The starting design is a 77-residue minibinder that sets one strand and one helix against its target, a muconolactone Delta-isomerase family protein from Actinomycetes.

Target sequence: MEFLVRLETQLPATMSPAERNALLERESAQGRELRRDGVIKAIWRLPGRLANVGIWTVDGAEALHSALASLPAWPWMTVTVTTLAAHPLMSDETQQSSPGARPPAEVPQKSACRILPGQSACCDSR

Starting design: SEEEEEELERLIEELREYAERNGFRFRAERRPVEGEPPEYEIRIVSKDGYSLTFDAANPEMFEDQRALAIDWIERRQ

Predicted complex (target, then binder):
Amino acid sequence: MEFLVRLETQLPATMSPAERNALLERESAQGRELRRDGVIKAIWRLPGRLANVGIWTVDGAEALHSALASLPAWPWMTVTVTTLAAHPLMSDETQQSSPGARPPAEVPQKSACRILPGQSACCDSR
Amino acid sequence: SEEEEEELERLIEELREYAERNGFRFRAERRPVEGEPPEYEIRIVSKDGYSLTFDAANPEMFEDQRALAIDWIERRQ
């Protein structure tokens, strides 16, 4: 099952900078383990705060809970969990692989296409 | 279905009673979705201001989150 998880950490103001840094280092280490184990499929930092949003892939809510509770900063987290399901657009993409239905390609790409005059002279040396 | 929505509302009220009995604030908001069954947003807030928010559109989705919510509540006791 996949879950969209938003975590925001608000550490107590009485926590010293050394304690905060040590906790955040342990948090990063656990996050790397969860990535390695395939639990965190994707994750993004939310700029300007101790927060992230990610896709968590686990075998149900008990596994999600165990993974979340393993985070050292868990006692200071605000959590939002959204259950994800397959979207019909993804089913449509899968079904289109065989018949070759193609939307018309109608606008020239800006510079990603092939023939932007300056691109051939760009610093592709050697 | 109406039967699934009635069951979902009953399960939500059970969790509300549990959360409030344990000193947490609880909010459930029904959000109509055009052409779809309504979705409920559940928010539980601890006395010290941390919150857990999740949504569910049917009893099966809710049961997955209920276990997480119960444990989140219990760890803050």
């Amino acid at each position: 099952m996949e879950f969209l998880v938003r975590l925001e950490t608000q550490l107590p103001a009485t926590m010293s900078p050394a304690e905060r840094n040590a906790l955040l280092e342990r948090e990063s280490a656990q996050g790397r383990e969860l990535r390695r184990d395939g639990v965190i499929k994707a994750i993004w930092r939310l700029p300007g705060r101790l927060a992230n949003v990610g896709i968590w892939t686990v075998d149900g809510a008990e596994a999600l809970h165990s993974a979340l509770a393993s985070l050292p900063a868990w006692p200071w987290m605000t959590v939002t969990v959204t259950t994800l399901a397959a979207h019909p657009l993804m089913s449509d993409e899968t079904q289109q692989s065989s018949p070759g239905a193609r939307p018309p390609a109608e606008v020239p790409q800006k510079s990603a296409c092939r023939i932007l005059p300056g691109q051939s002279a760009c610093c592709d040396s050697r | 279905s109406e039967e699934e929505e009635e069951e979902l509302e009953r399960l939500i009220e059970e969790l509300r009673e549990y959360a409030e009995r344990n000193g947490f604030r609880f909010r459930a908001e029904r959000r109509p979705v055009e052409g779809e069954p309504p979705e409920y947003e559940i928010r539980i807030v601890s006395k010290d201001g941390y919150s857990l928010t999740f949504d569910a559109a049917n009893p099966e989705m809710f049961e997955d989150q209920r276990a997480l919510a119960i444990d989140w509540i219990e760890r803050r006791q």

All structures and binding changes described here are computed, not measured.

The binder's third strand pairs with a target strand, with backbone hydrogen bonds running from binder S51 and T53 to target T78, V79 and V81. Binder Y50 rests on target W76 and M77, while binder L52 and F54 cover target V79 and V81. Alongside, the binder's second helix stretches from target M1, past the helix bearing H65 and L68, to a loop containing W74 and P75. Each variant is built on, and compared with, the best design so far, called the incumbent.

## Variant 1: W72F and R75W

W72F with R75W makes predicted binding far weaker. In the starting design, these residues of the second helix pack on target W74 and hydrogen-bond to target H65, respectively. The variant has no reliable pose, so there are no new contacts to read. A bulky tryptophan at 75 may crowd the target, but the two mutations cannot be separated here. The starting design remains the incumbent.

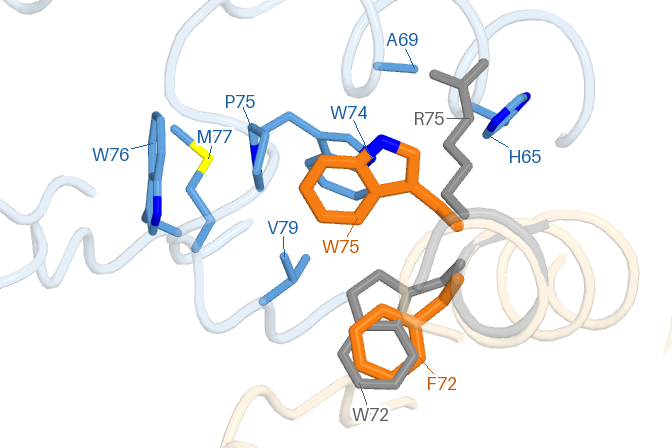
R75W and W72F laid onto the earlier pose near target H65, W74 and P75, with old side chains in gray, new ones in orange and target residues in blue. Dashes in these pictures mark polar contacts in a single prediction; the description keeps to bonds found in a majority of the models.

## Variant 2: D64Q

Variant D64Q, scored against the target, shows a predicted gain in affinity. The aspartate, in the second helix, packs on target M1. Glutamine keeps that contact and also reaches target A61, while binder L68 picks up target W74. A longer, uncharged side chain probably suits these nonpolar neighbors better. D64Q is carried forward.

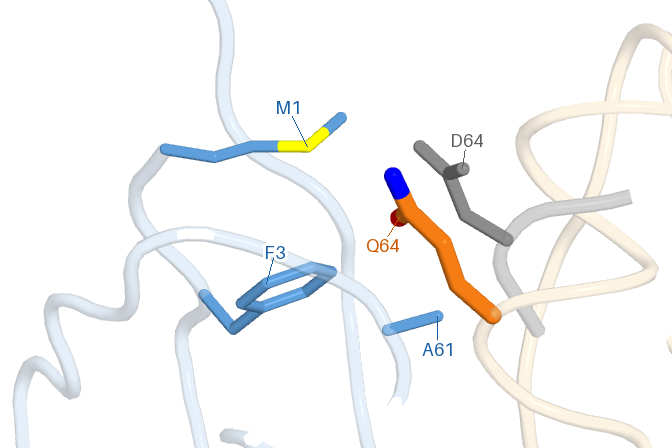
D64Q with target M1, F3 and A61.

## Variant 3: Q65F and R75V

Due to Q65F and R75V, the modelled interaction is greatly reinforced. In the incumbent, both polar helix residues only graze the target. The new phenylalanine packs on target F3, A61 and V81, and the valine sits against target W74 and P75, although binder L68 loses its contact with target L68.

Both mutations put a hydrophobic side chain on a hydrophobic patch, which plausibly explains the gain without showing which matters more. Both join the incumbent.

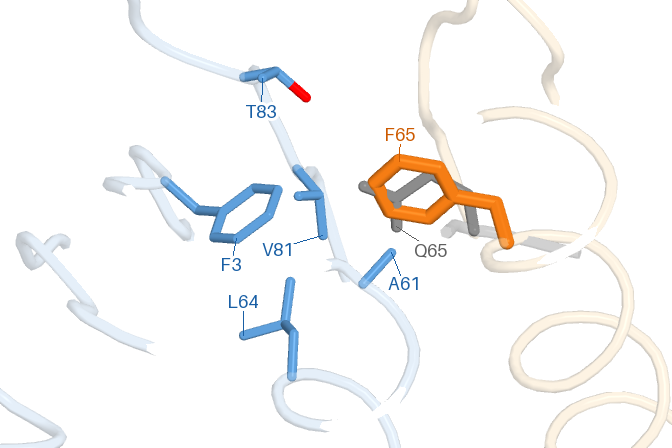
Q65F among target F3, A61, L64, V81 and T83.

## Variant 4: L52I and M61Y

L52I with M61Y makes predicted binding weaker. On the pairing strand, leucine packs on target V79, whereas isoleucine, branched closer to the backbone, hardly reaches it. In the second helix, tyrosine packs on target T83, which methionine only brushes. Binder R76 gains a hydrogen bond to the backbone of target M77, but binder V75 loses target P75. The lost packing may outweigh the additions, and neither mutation is kept.

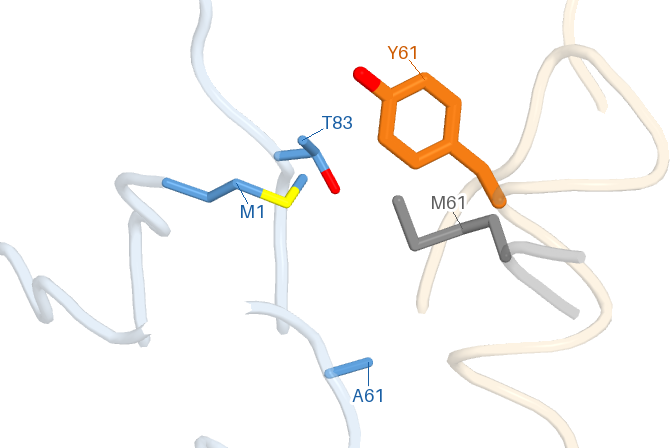
M61Y with target M1, A61 and T83.

## Variant 5: L68E

Variant L68E shows a large predicted loss in affinity. The binder's leucine lies in the middle of the helical contact, against target H65 and W74, and with glutamate there no dependable pose emerges. The likely cause is the cost of burying a charge on a largely nonpolar surface. Leucine stays.

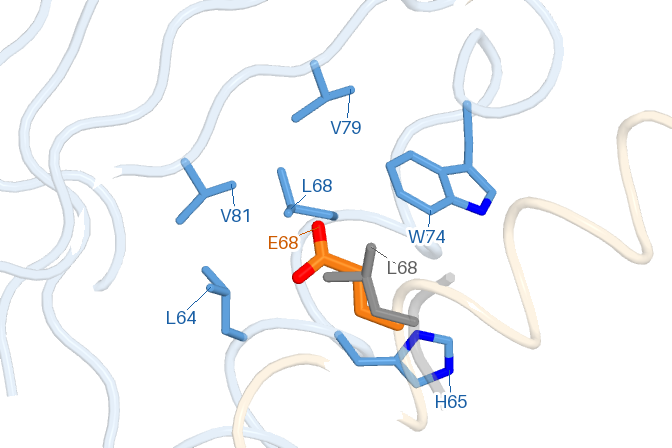
L68E with target L64, H65, L68, W74, V79 and V81.

## Variant 6: Y50R and D55E

With Y50R and D55E, at opposite ends of the pairing strand, the modelled interaction is essentially undisturbed. Like tyrosine, arginine packs on target Q10 and W76 and hydrogen-bonds to the Q10 backbone, and it adds a bond to the W76 backbone. Glutamate at 55 stays as loosely engaged near target V81 and T82 as aspartate. Binder R76 also gains bonds to the backbone of target W74 and M77, yet the extra hydrogen bonding brings no net benefit. The incumbent stands.

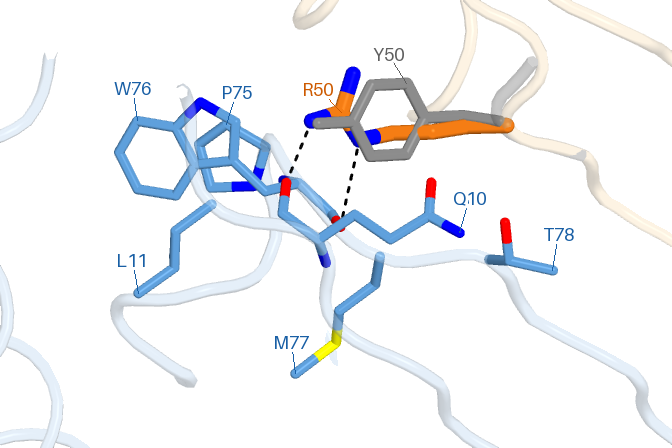
Y50R with target Q10, W76 and their neighbors.

## Variant 7: Y50M

Y50M makes predicted binding stronger. Methionine gives up the tyrosine's contacts with target Q10, hydrogen bond included, and keeps the packing on target W76. Binder R76 again bonds to the backbone of target W74 and M77, but it did so in the previous variant without an overall gain. A flexible, nonpolar side chain may simply fit W76 better, though the contacts do not settle this. Y50M is carried forward.

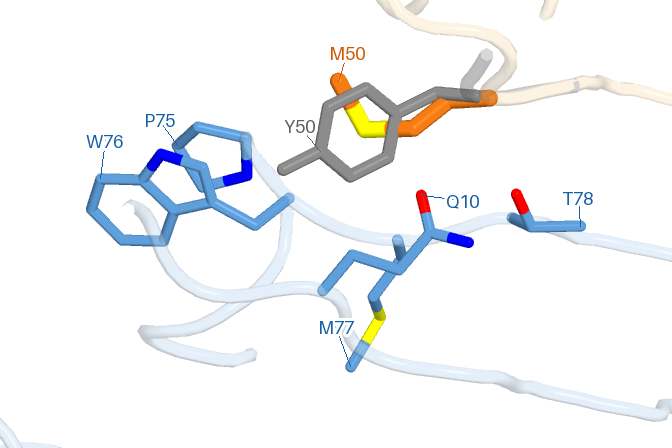
Y50M with target Q10, P75, W76, M77 and T78.

## Variant 8: S51F and F65W

The variant with S51F and F65W shows a large predicted loss in affinity. On the strand, phenylalanine preserves the serine's backbone bonds to target T78 and V79 and adds packing on T78. On the helix, tryptophan retains target F3, A61 and V81 and adds target L64. These richer contacts do not explain the loss, although either larger side chain could be straining the fit. Both mutations are dropped.

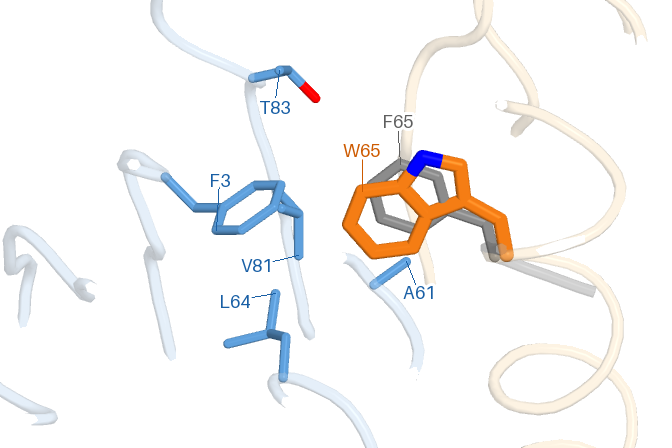
F65W among target F3, A61, L64, V81 and T83.

## Variant 9: F65Y and L68V

F65Y and L68V leave the modelled interaction about where it was. Tyrosine keeps target F3 and V81, exchanges A61 for L64 and hydrogen-bonds to T83. Valine holds on to target H65 and W74 and adds target L64 and L68. Nearby, binder Q64 shifts from target A61 toward M1 and F3, and binder A67 meets target H65.

The helix appears to accommodate this pairing of an aromatic and an aliphatic residue, though opposing effects could be cancelling. The incumbent is unchanged.

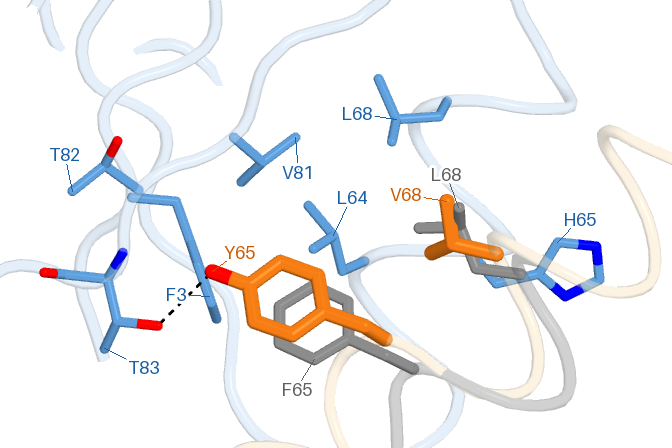
F65Y and L68V with target F3, L64, H65, L68, V81 and T83.

## Variant 10: D55I

D55I makes predicted binding weaker. At the end of the pairing strand, aspartate lightly touches target V81 and T82, and isoleucine only skims V81. Meanwhile binder M61 loses target T83, and binder Q64 loses its packing and hydrogen bond with target A61. The isoleucine seems to unsettle its neighbors without finding a firm contact of its own, and it is not kept.

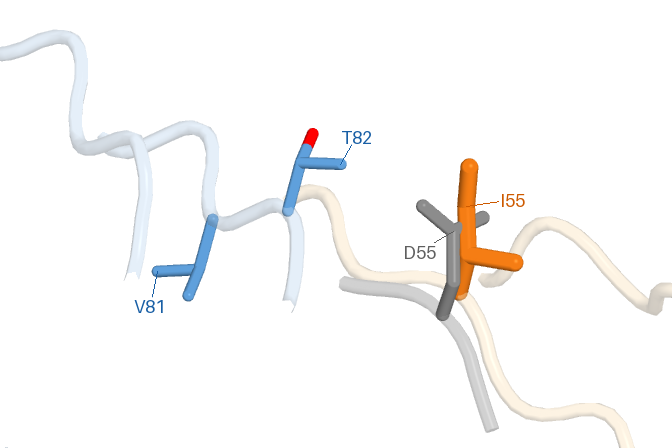
D55I beside target V81 and T82.

## Variant 11: D55P and W72F

The variant with D55P and W72F shows a predicted gain in affinity. Proline packs on target T83, a firmer contact than the aspartate makes. Phenylalanine stays on target W74 but gives up the tryptophan's hydrogen bond to the backbone of target M77. Elsewhere, binder M50 gains target M77, binder Q64 forms a backbone bond with target E62, and binder L68 regains target L68.

Proline's rigid ring may help seat the strand's end, though neither mutation can be credited alone. Since W72F is tolerated here, R75W becomes the likelier cause of the first variant's loss. D55P and W72F both enter the incumbent.

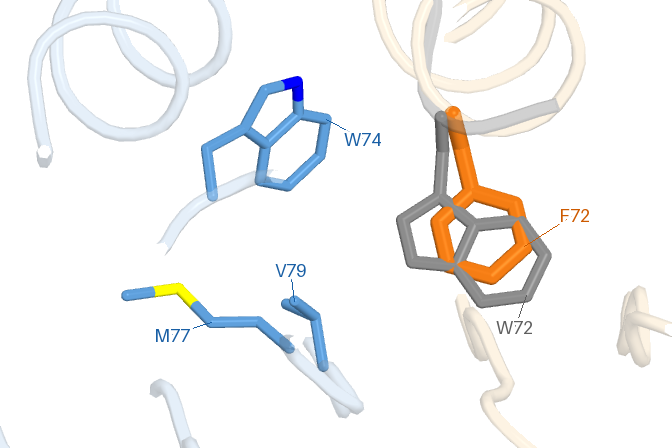
W72F with target W74, M77 and V79.

## Variant 12: E9R

With E9R, the modelled interaction is undisturbed. The position lies in the binder's first helix, where neither glutamate nor arginine makes lasting contact with the target, which presumably is why reversing the charge matters so little. The incumbent keeps E9.

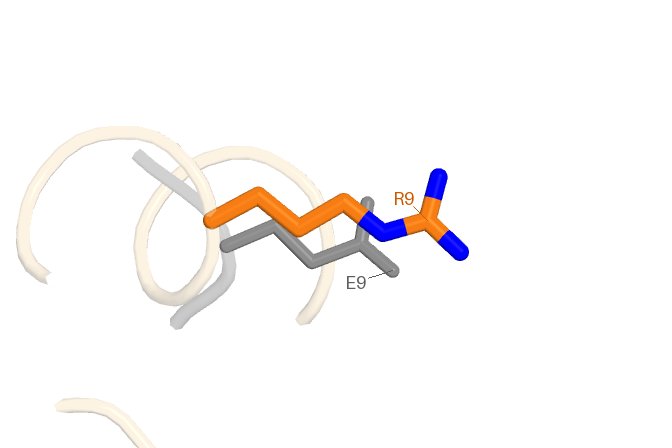
E9R, with no target residue close enough to draw.

## Variant 13: S51M and R76D

S51M with R76D makes predicted binding far weaker, and no trustworthy pose is found. In the incumbent, S51 takes part in the strand pairing, while R76 packs on target P75 and hydrogen-bonds to the backbone of target W74 and M77. Aspartate is shorter and cannot donate such bonds to backbone carbonyls. However, this is also another large loss involving a bigger residue at 51, so either mutation could be responsible. Neither is kept.

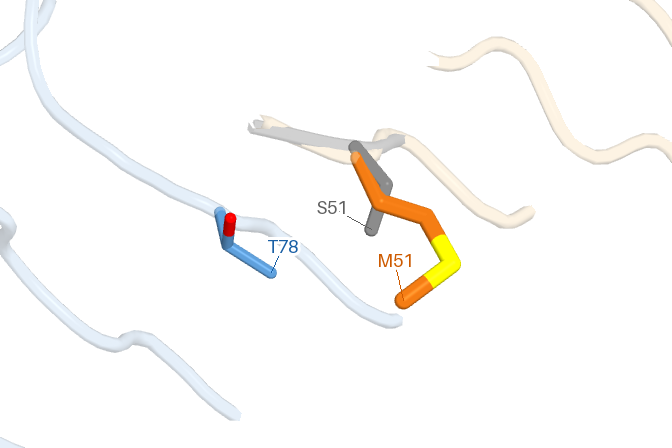
S51M laid onto the earlier pose beside target T78.

## Variant 14: A67G

Variant A67G shows no real change in predicted affinity. Alanine and glycine, in the second helix, both make only glancing contact with target H65, so the methyl group seems to add little. Alanine, generally the better helix former, remains in place.

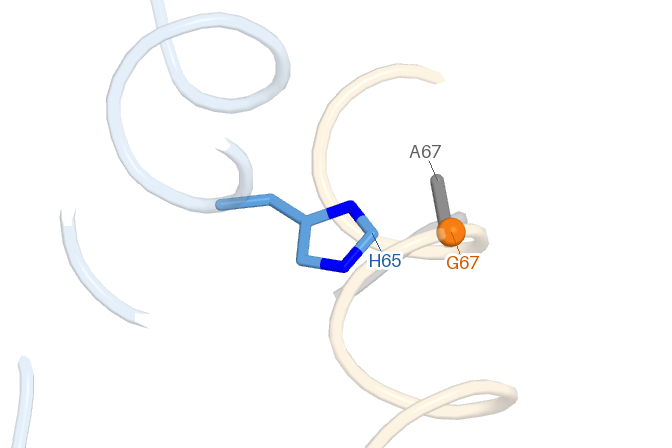
A67G beside target H65.

## Variant 15: R43T

R43T leaves the modelled interaction much the same. The residue sits on the binder's second strand, and neither side chain engages the target consistently, so there is apparently little to gain or lose. The incumbent keeps R43.

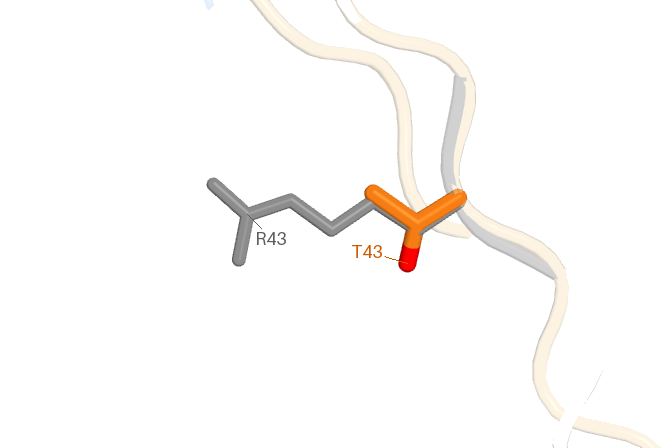
R43T, with no target residue within drawing range.

## Variant 16: E2R and P38V

E2R with P38V makes predicted binding no different. One lies at the start of the first helix and the other in a loop, and neither has a persistent target contact before or after mutation. Neither is carried forward.

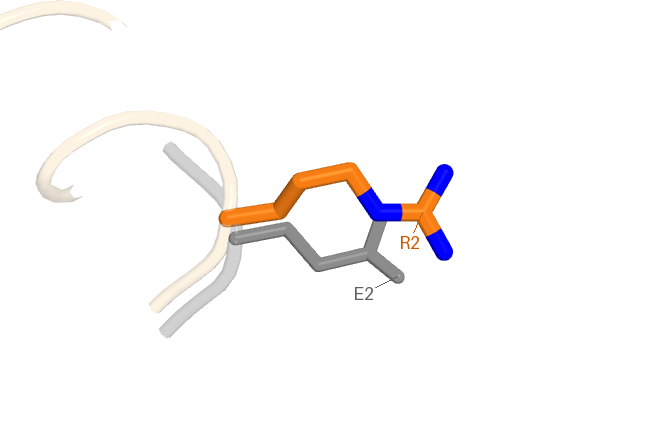
E2R, with no target residue near enough to show.

## Variant 17: T53D and V75I

The variant with T53D and V75I shows a predicted loss in affinity. Aspartate keeps the threonine's backbone bonds to target V79 and V81 and its packing on T80, and isoleucine meets target W74 and P75 just as valine does. The contacts therefore offer no explanation. Aspartate's poor strand propensity or the extra bulk at 75 could contribute, and both mutations are discarded.

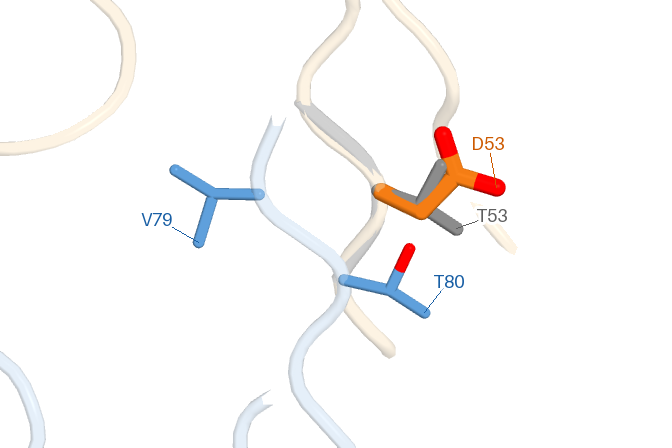
T53D with target V79 and T80.

## The final design

The best design is variant 11, which carries Y50M, D55P, D64Q, Q65F, W72F and R75V. It has a confidently modelled interface and is predicted to bind far more strongly than the starting design.

Final design: SEEEEEELERLIEELREYAERNGFRFRAERRPVEGEPPEYEIRIVSKDGMSLTFPAANPEMFEQFRALAIDFIEVRQ

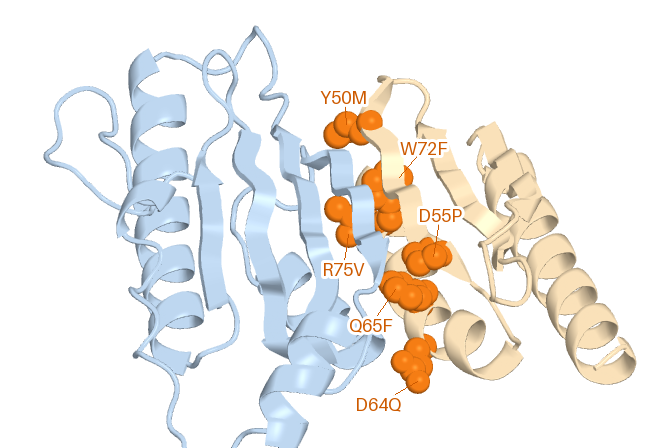
The final complex, with the target in pale blue, the binder in pale orange and the side chains that differ from the start as orange spheres.

## What this target wants

The predictions favor a strand paired with target T78 to V81, flanked by a helix with a mostly hydrophobic face. On the binder's strand, they favor flexible, nonpolar M50 against target W76 and M77, small S51, L52 over target V79, T53 beside target T80, and P55 against target T83.

On the binder's helix, they favor neutral Q64 near target A61, an aromatic F65 on target F3, A61 and V81, and aliphatic L68 against target H65, L68 and W74. Binder F72 and compact V75 cover the target's W74 and P75 patch, while binder D71 hydrogen-bonds to target H65 and W74, and binder R76 to the loop's backbone.

The clearest things to avoid are glutamate at binder position 68 and, less severely, isoleucine at 55. Larger residues at 51, tryptophan at 65, isoleucine at 52 or 75, tryptophan at 75, tyrosine at 61 and aspartate at 53 or 76 are suspect, but each appears only alongside another mutation. The changes tried away from the interface make little predicted difference, and added contacts alone do not guarantee a gain.